# Mutating a minibinder against an ACT domain-containing protein

The target is an ACT domain-containing protein from Burkholderiales.

Target sequence: MHSLDSPRTATSLAQVYLLDRDAGLLCRILSLYAARGLDVLRVDYAYAAQHVMKLQVSVDCIHAETEEVLRVLVDKASTLIGVLAASDHAASEWRAA

Starting binder sequence: PSRVERRIQARLRRTLERFESDYERLLFAALLAHALAEYKARFVVTVDRRESVLEVAPDAPDTDEFIDRVFSRARAILDAQ

Folding the sequences together gives this model.
Amino acid sequence: MHSLDSPRTATSLAQVYLLDRDAGLLCRILSLYAARGLDVLRVDYAYAAQHVMKLQVSVDCIHAETEEVLRVLVDKASTLIGVLAASDHAASEWRAA
Amino acid sequence: PSRVERRIQARLRRTLERFESDYERLLFAALLAHALAEYKARFVVTVDRRESVLEVAPDAPDTDEFIDRVFSRARAILDAQ
């Protein structure tokens, strides 16, 4: 039996943040995801350097509008005090790198 | 993994079972890693695979007092949200 139409559509986008070590900031960023009903697949939160944490969030892109929602979310997060860098996907290196 | 890391991981697993929402589980575990940042803690969770990893440097104190304190701090921050 041969299938001519067997697409693999597991698409996800990862956002990466460098943050001050501040519990309130962590909470605020994660609440942005929760408030938008995004389907979060993975969170990676770790020490990066003295007083700096790295946060990576991976989201399932099940709706056509998800990518734009994430772009707006990252723009909003990047204006918060204590966000040192932000990227709307982890497919490539930081612009500042 | 170190004994303190295994103890923290085991307690985290039991603590997360008491939460009703995936968001609260995610936030608490991240807050615990935040409280452990001095010991280069890293927390990773994969929601759809139910995998979670918490890594802590082996020089973290291996005492009930320390472990109770970091869990209480993470819980207090969560409750303040």

All structures and outcomes here are computed predictions, plausible but never measured.

## Design 1

Is it true that E to Q at position 38, in a binder loop, would leave binding unaffected?

Prediction: Yes, essentially unaffected. Both side chains only graze target R21, so the negative charge probably contributes little. The starting binder remains the running best.

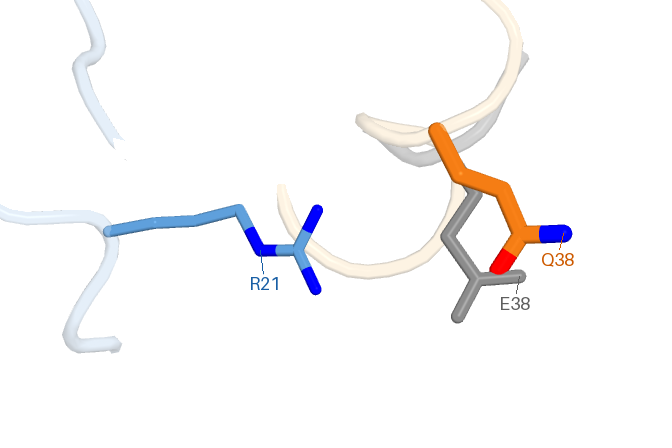
E to Q at position 38 near target R21, with the old side chain gray, the new one orange and the target blue. In every panel, a dashed line is a polar contact in that particular model; some don't hold up in repeat predictions, and the text doesn't count them.

## Design 2

Suppose the binder's second helix takes L to Y at position 31. Would that be an upgrade for binding?

Prediction: No, a downgrade. L31 rests against target C27, whereas Y31 lies against target A23 and L26. Binder H34 loses its hydrogen bond to the target's A23 backbone and its contact with target Y45, suggesting that the ring crowds its neighbor. L31 stays.

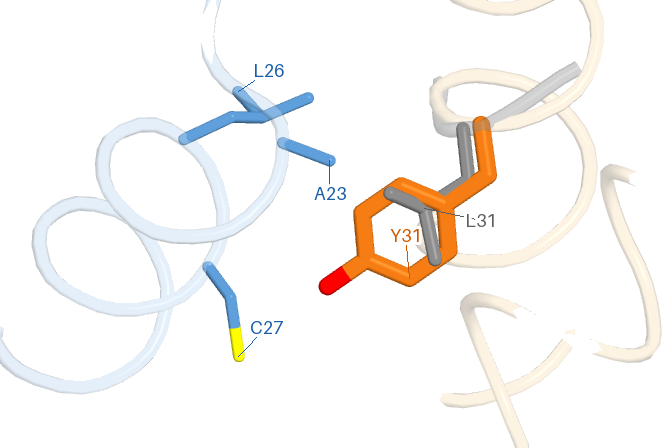
L to Y at position 31, with target A23, L26 and C27.

## Design 3

Briefly: L to F at binder position 31, and binding?

Prediction: Impairs it. F31 also trades target C27 for A23 and L26, and binder H34 suffers the same losses. Since F lacks the hydroxyl of Y, aromatic bulk is the likely problem. The mutation is dropped.

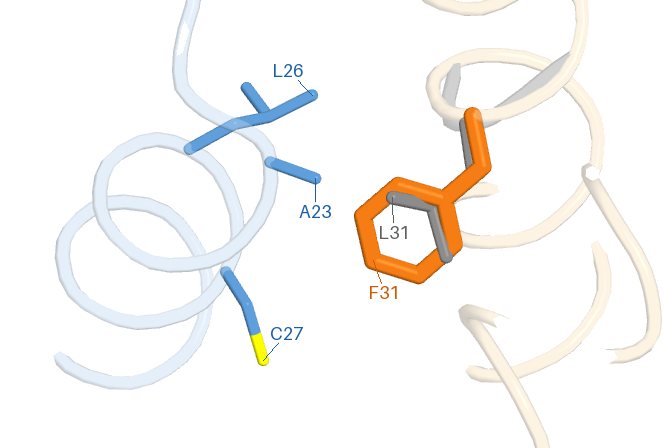
L to F at position 31, with target A23, L26 and C27.

## Design 4

Is it true that H to V at position 34, in the binder's second helix, would leave binding unaffected?

Prediction: No, binding would drop sharply. H34 touches target R21, D22, A23 and Y45 and hydrogen-bonds to the backbone of D22 and A23. The short, nonpolar V34 reaches only A23 and Y45, and its side chain cannot form those bonds, which probably explains much of the loss. The backbone bond from binder A41 to target Y47 also disappears. H34 stays.

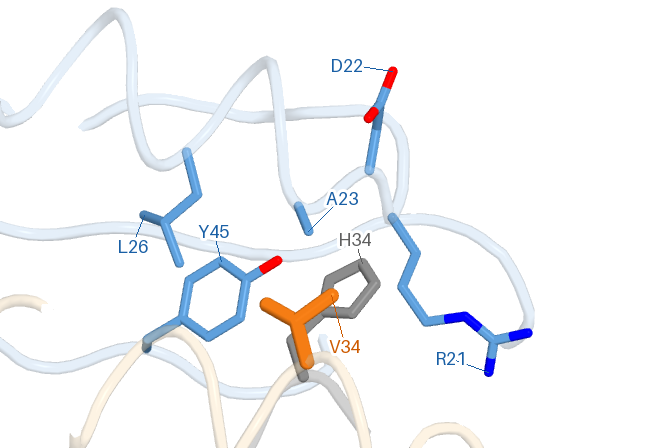
H to V at position 34, with target R21, D22, A23, L26 and Y45.

## Design 5

Suppose the binder's first strand takes V to L at position 45. Would that be an upgrade?

Prediction: Yes, a large upgrade. L45 keeps the backbone hydrogen bond to target V43 but no longer packs against that residue, while binder L26 gains contact with target L30. The longer hydrophobic side chain may help seat the strand and helix together, though the contacts alone do not explain so large a gain. This design becomes the running best.

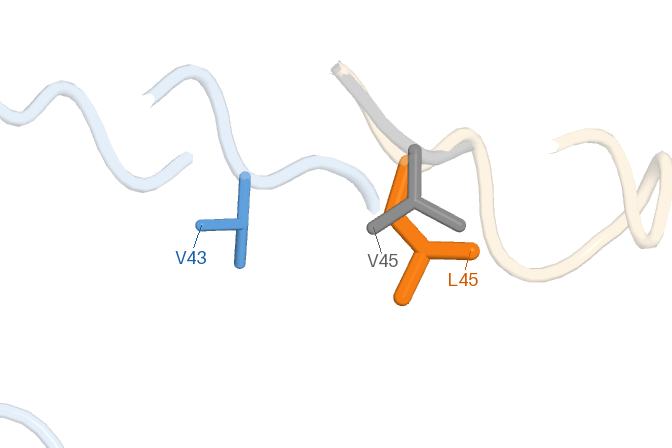
V to L at position 45, beside target V43.

## Design 6

Briefly: A to W at position 37, in a binder loop, and binding?

Prediction: Impairs it severely. A37 fits against target R21 and M53, and W37 adds target Y47 and Q50 to these. The broader contact does not help, perhaps because the large ring strains a site suited to a methyl group. A37 stays.

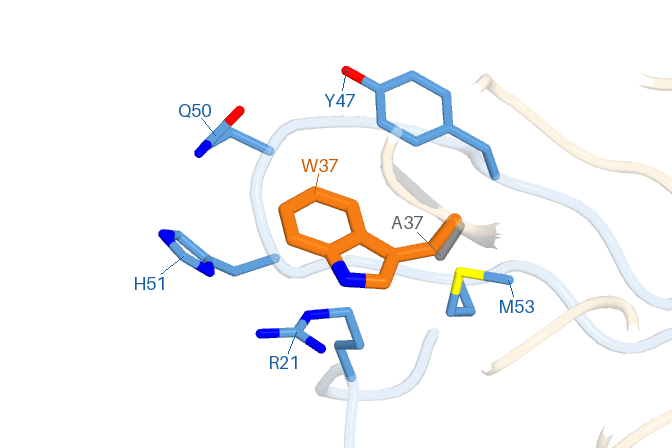
A to W at position 37, with target R21, Y47, Q50, H51 and M53.

## Design 7

Is it true that V to T at position 44, in the binder's first strand, would leave binding unaffected?

Prediction: Yes, essentially unaffected. V44 leans on target R42 and D44, while the similarly shaped but more polar T44 makes no lasting contact. That packing appears dispensable, and the running best is unchanged.

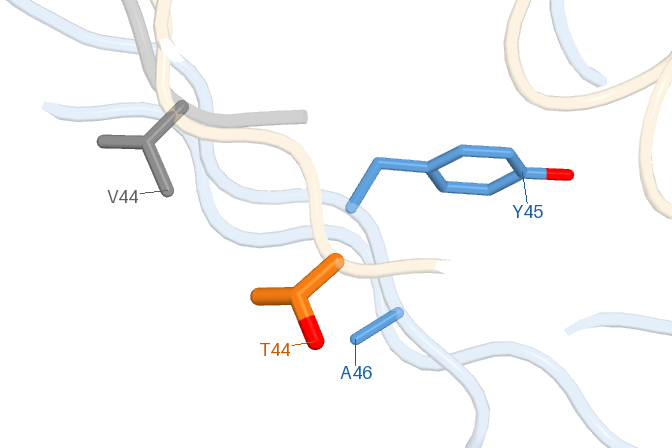
V to T at position 44, with target Y45 and A46 and the old binder overlaid on the new pose.

## Design 8

Suppose the same strand takes L to E at position 45. Would that be an upgrade?

Prediction: No, a steep downgrade. L45 pairs through its backbone with target V43, but with E45 the binder cannot be placed reliably on the target. A charge is probably costly in these nonpolar surroundings. L45 stays.

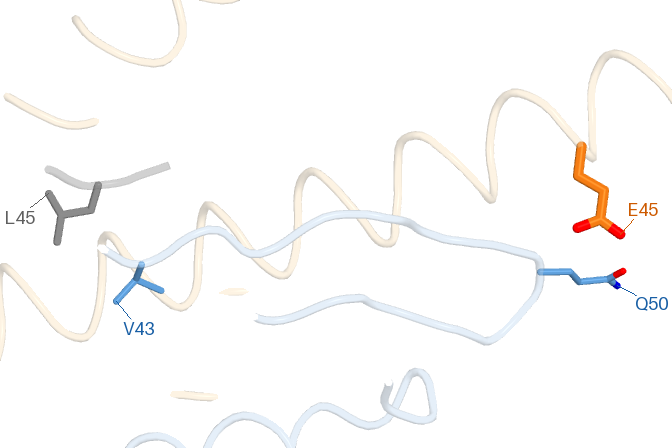
L to E at position 45, overlaid on the earlier pose, with target V43 and Q50.

## Design 9

Briefly: Q to L at position 81, the binder's last residue, and binding?

Prediction: Impairs it. Either side chain touches target C27, while binder L27 replaces binder Y23 against target L30. These small shifts offer no clear explanation. Q81 stays.

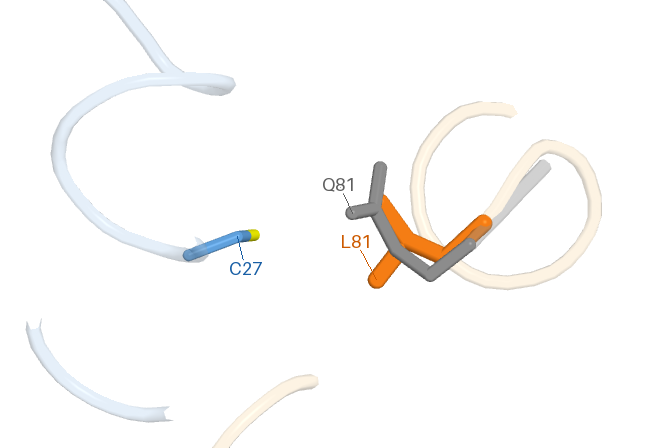
Q to L at position 81, beside target C27.

## Design 10

Is it true that A to L at position 30, in the binder's second helix, would leave binding unaffected?

Prediction: No, binding would rise. A30 reaches only target L26, whereas the new side chain spans target L26, L30, V43 and Y45. It seems to fill a hydrophobic hollow between the target's helix and strand, outweighing the lost contacts of binder Y23 with target S31 and binder L26 with target L30. This design, which also carries L45, becomes the running best.

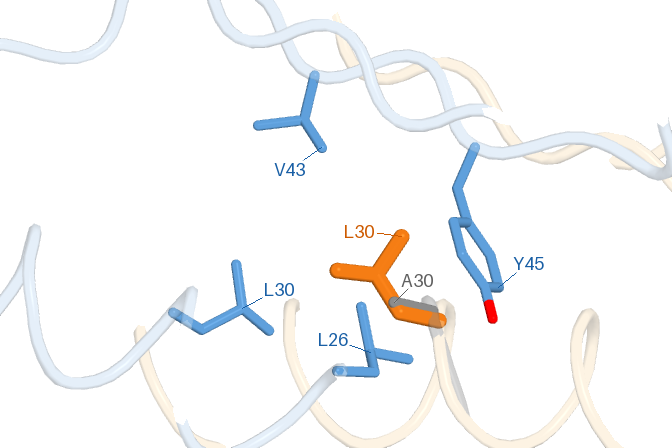
A to L at position 30, with target L26, L30, V43 and Y45.

## Design 11

Suppose the same helix takes H to W at position 34. Would that be an upgrade?

Prediction: No, a downgrade. W34 still touches target R21, D22 and A23 and gains a backbone hydrogen bond to R21, but gives up the bond to A23 and the contact with target Y45. Binder A41 again loses its bond to target Y47. H seems to offer a combination of size and polarity that neither V nor W matches, and it stays.

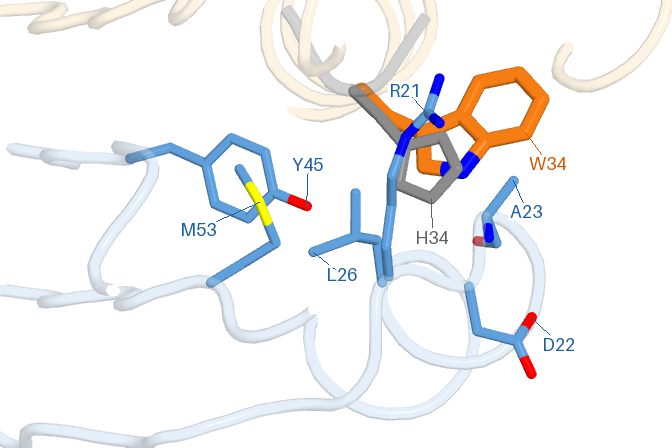
H to W at position 34, with target R21, D22, A23, L26, Y45 and M53.

## Design 12

Briefly: F to V at position 43, in the binder's first strand, and binding?

Prediction: No real effect. Both residues pair with target Y45 through the backbone, which evidently does not require the ring. The running best keeps F43.

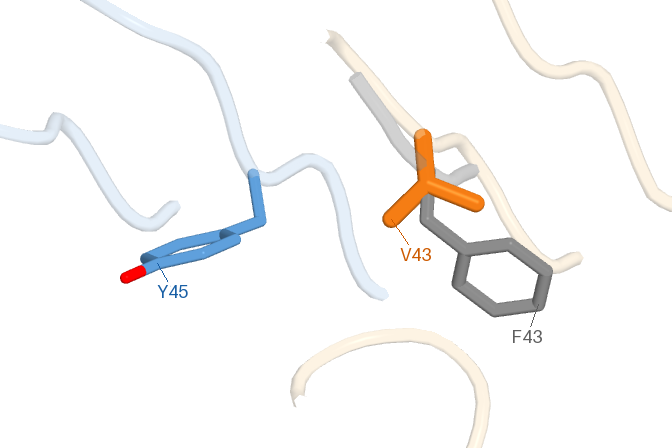
F to V at position 43, beside target Y45.

## Design 13

Is it true that L to D at binder position 45 would leave binding unaffected?

Prediction: No, binding would drop sharply. The backbone bond to target V43 survives, so the contacts do not account for the loss. As with E, the likely cost is shielding a charge from water where a hydrophobic group used to sit. L45 stays.

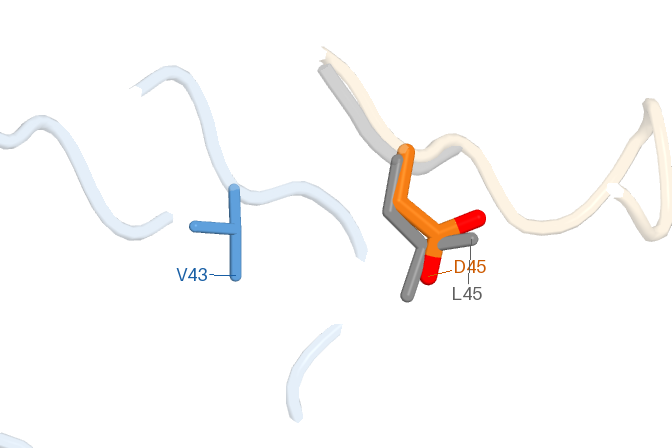
L to D at position 45, beside target V43.

## Design 14

Suppose the binder's first strand takes T to Y at position 46. Would that be an upgrade?

Prediction: No, more of a wash. T46 only brushes target L41 and R42, while Y46 settles against R42. Contact with such a flexible side chain may be worth little. The running best keeps T46.

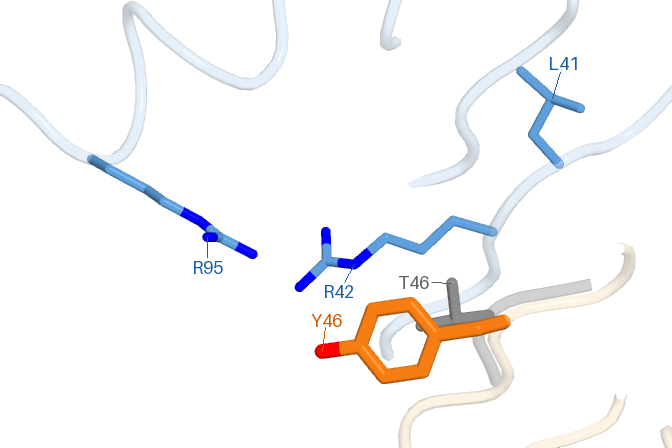
T to Y at position 46, with target L41, R42 and R95.

## Design 15

Briefly: Y to Q at position 23, in the binder's second helix, and binding?

Prediction: No appreciable effect. Y23 covers target L30 and A34, whereas Q23 just skims A34. The ring's packing therefore looks peripheral. The mutation is not carried forward.

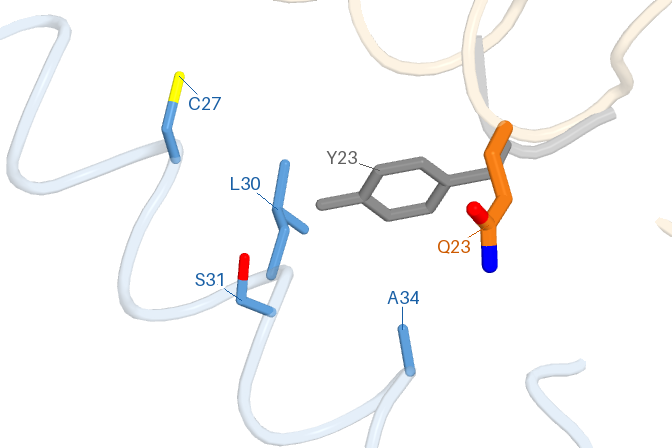
Y to Q at position 23, with target C27, L30, S31 and A34.

## Design 16

Is it true that L to E at position 31, in the same helix, would leave binding unaffected?

Prediction: No, binding would fall steeply. In the running best, L31 has only light contact with target A23, L26 and C27, yet E31 leaves the binder without a dependable modelled placement. This nonpolar patch seems to tolerate a negative charge even less than an aromatic ring. L31 stays.

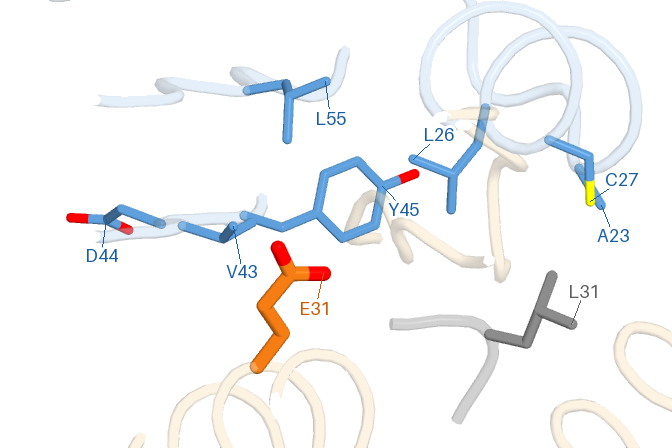
L to E at position 31, overlaid on the earlier pose, with target residues including A23, L26 and C27.

## Design 17

Suppose a binder loop takes K to G at position 40. Would that be an upgrade?

Prediction: No, a wash. K40 lies against target Y47, a contact that vanishes with the side chain. The binder shifts, and new contacts, such as binder L26 with target V40 and binder L31 with target A23, may offset this and other losses. The running best keeps K40.

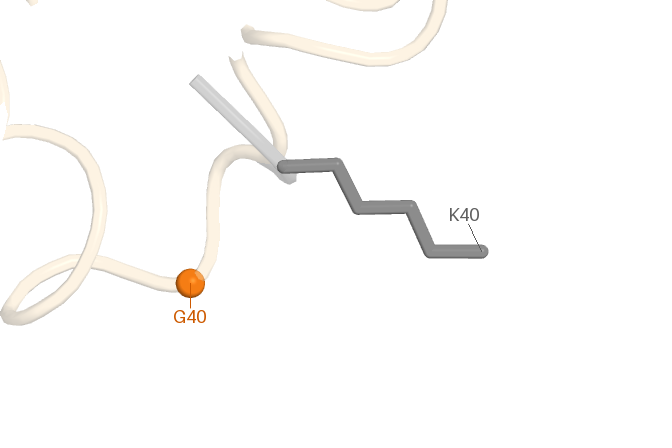
K to G at position 40, with the old binder overlaid on the new pose and no target residue near enough to draw.

## Design 18

Briefly: L to D at position 30, in the binder's second helix, and binding?

Prediction: Impairs it severely. D30 still touches target L26 and Y45 and even hydrogen-bonds to Y45, but loses target L30 and V43. The bond probably cannot repay the cost of burying a charge in a hollow that suits L better than A. The binder keeps L30.

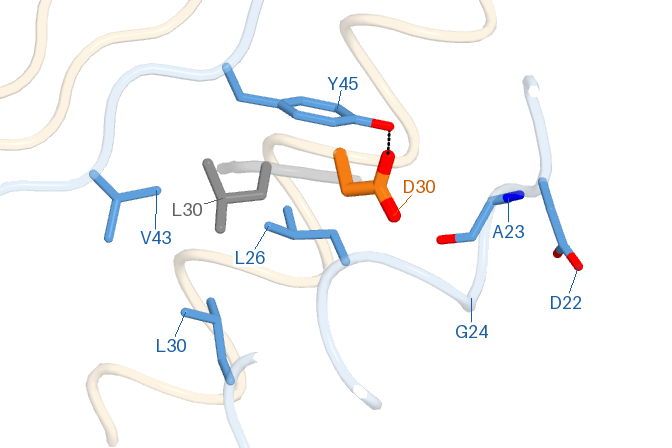
L to D at position 30, with target residues including L26, L30, V43 and Y45.

## Design 19

Is it true that L to K at binder position 45 would leave binding unaffected?

Prediction: No, binding would drop sharply. Where L45 pairs with target V43, K45 yields no trustworthy arrangement of the complex. Together with E and D, this suggests that the position rejects charge of either sign. L45 stays.

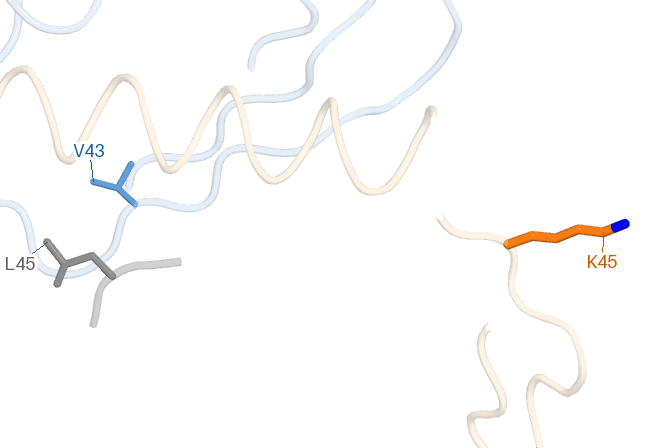
L to K at position 45, overlaid on the earlier pose, beside target V43.

## The overall best design

The best design combines V to L at position 45 with A to L at position 30, and is predicted to bind far better than the starting binder.

Final binder sequence: PSRVERRIQARLRRTLERFESDYERLLFALLLAHALAEYKARFVLTVDRRESVLEVAPDAPDTDEFIDRVFSRARAILDAQ

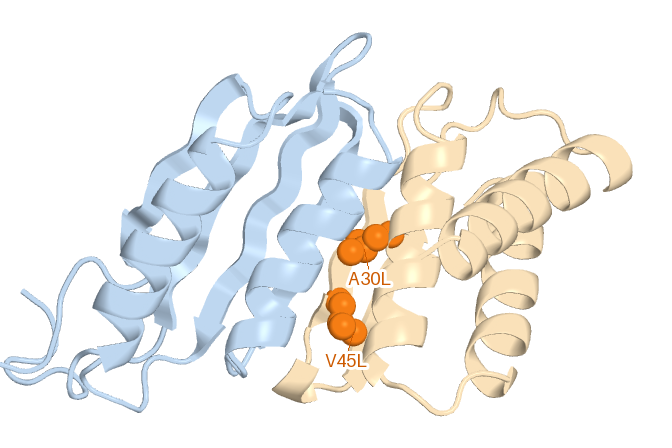
The final complex, with the target pale blue, the binder pale orange and the side chains that differ from the start as orange spheres.

## What this target wants from a binder

The predictions favor a binder that pairs with the target's strand and lays a helix against the neighboring hydrophobic surface. Binder A41, F43, L45 and V47 form backbone hydrogen bonds with target Y47, Y45, V43 and L41, respectively.

Among the binder side chains tried, they favor L at position 45, L at position 30 to bridge the target's helix and strand, and L at position 31. They prefer H at position 34, bonded to the backbone of target A23, a small A at position 37, and Q over L at position 81. Binder positions 23, 38, 40, 43, 44 and 46 each tolerate the mutation tried there.

The predictions weigh against charge of either sign at binder position 45, acidic side chains at 30 or 31, aromatic bulk at 31 or 37, and replacements for H34 that give up its hydrogen bond to target A23.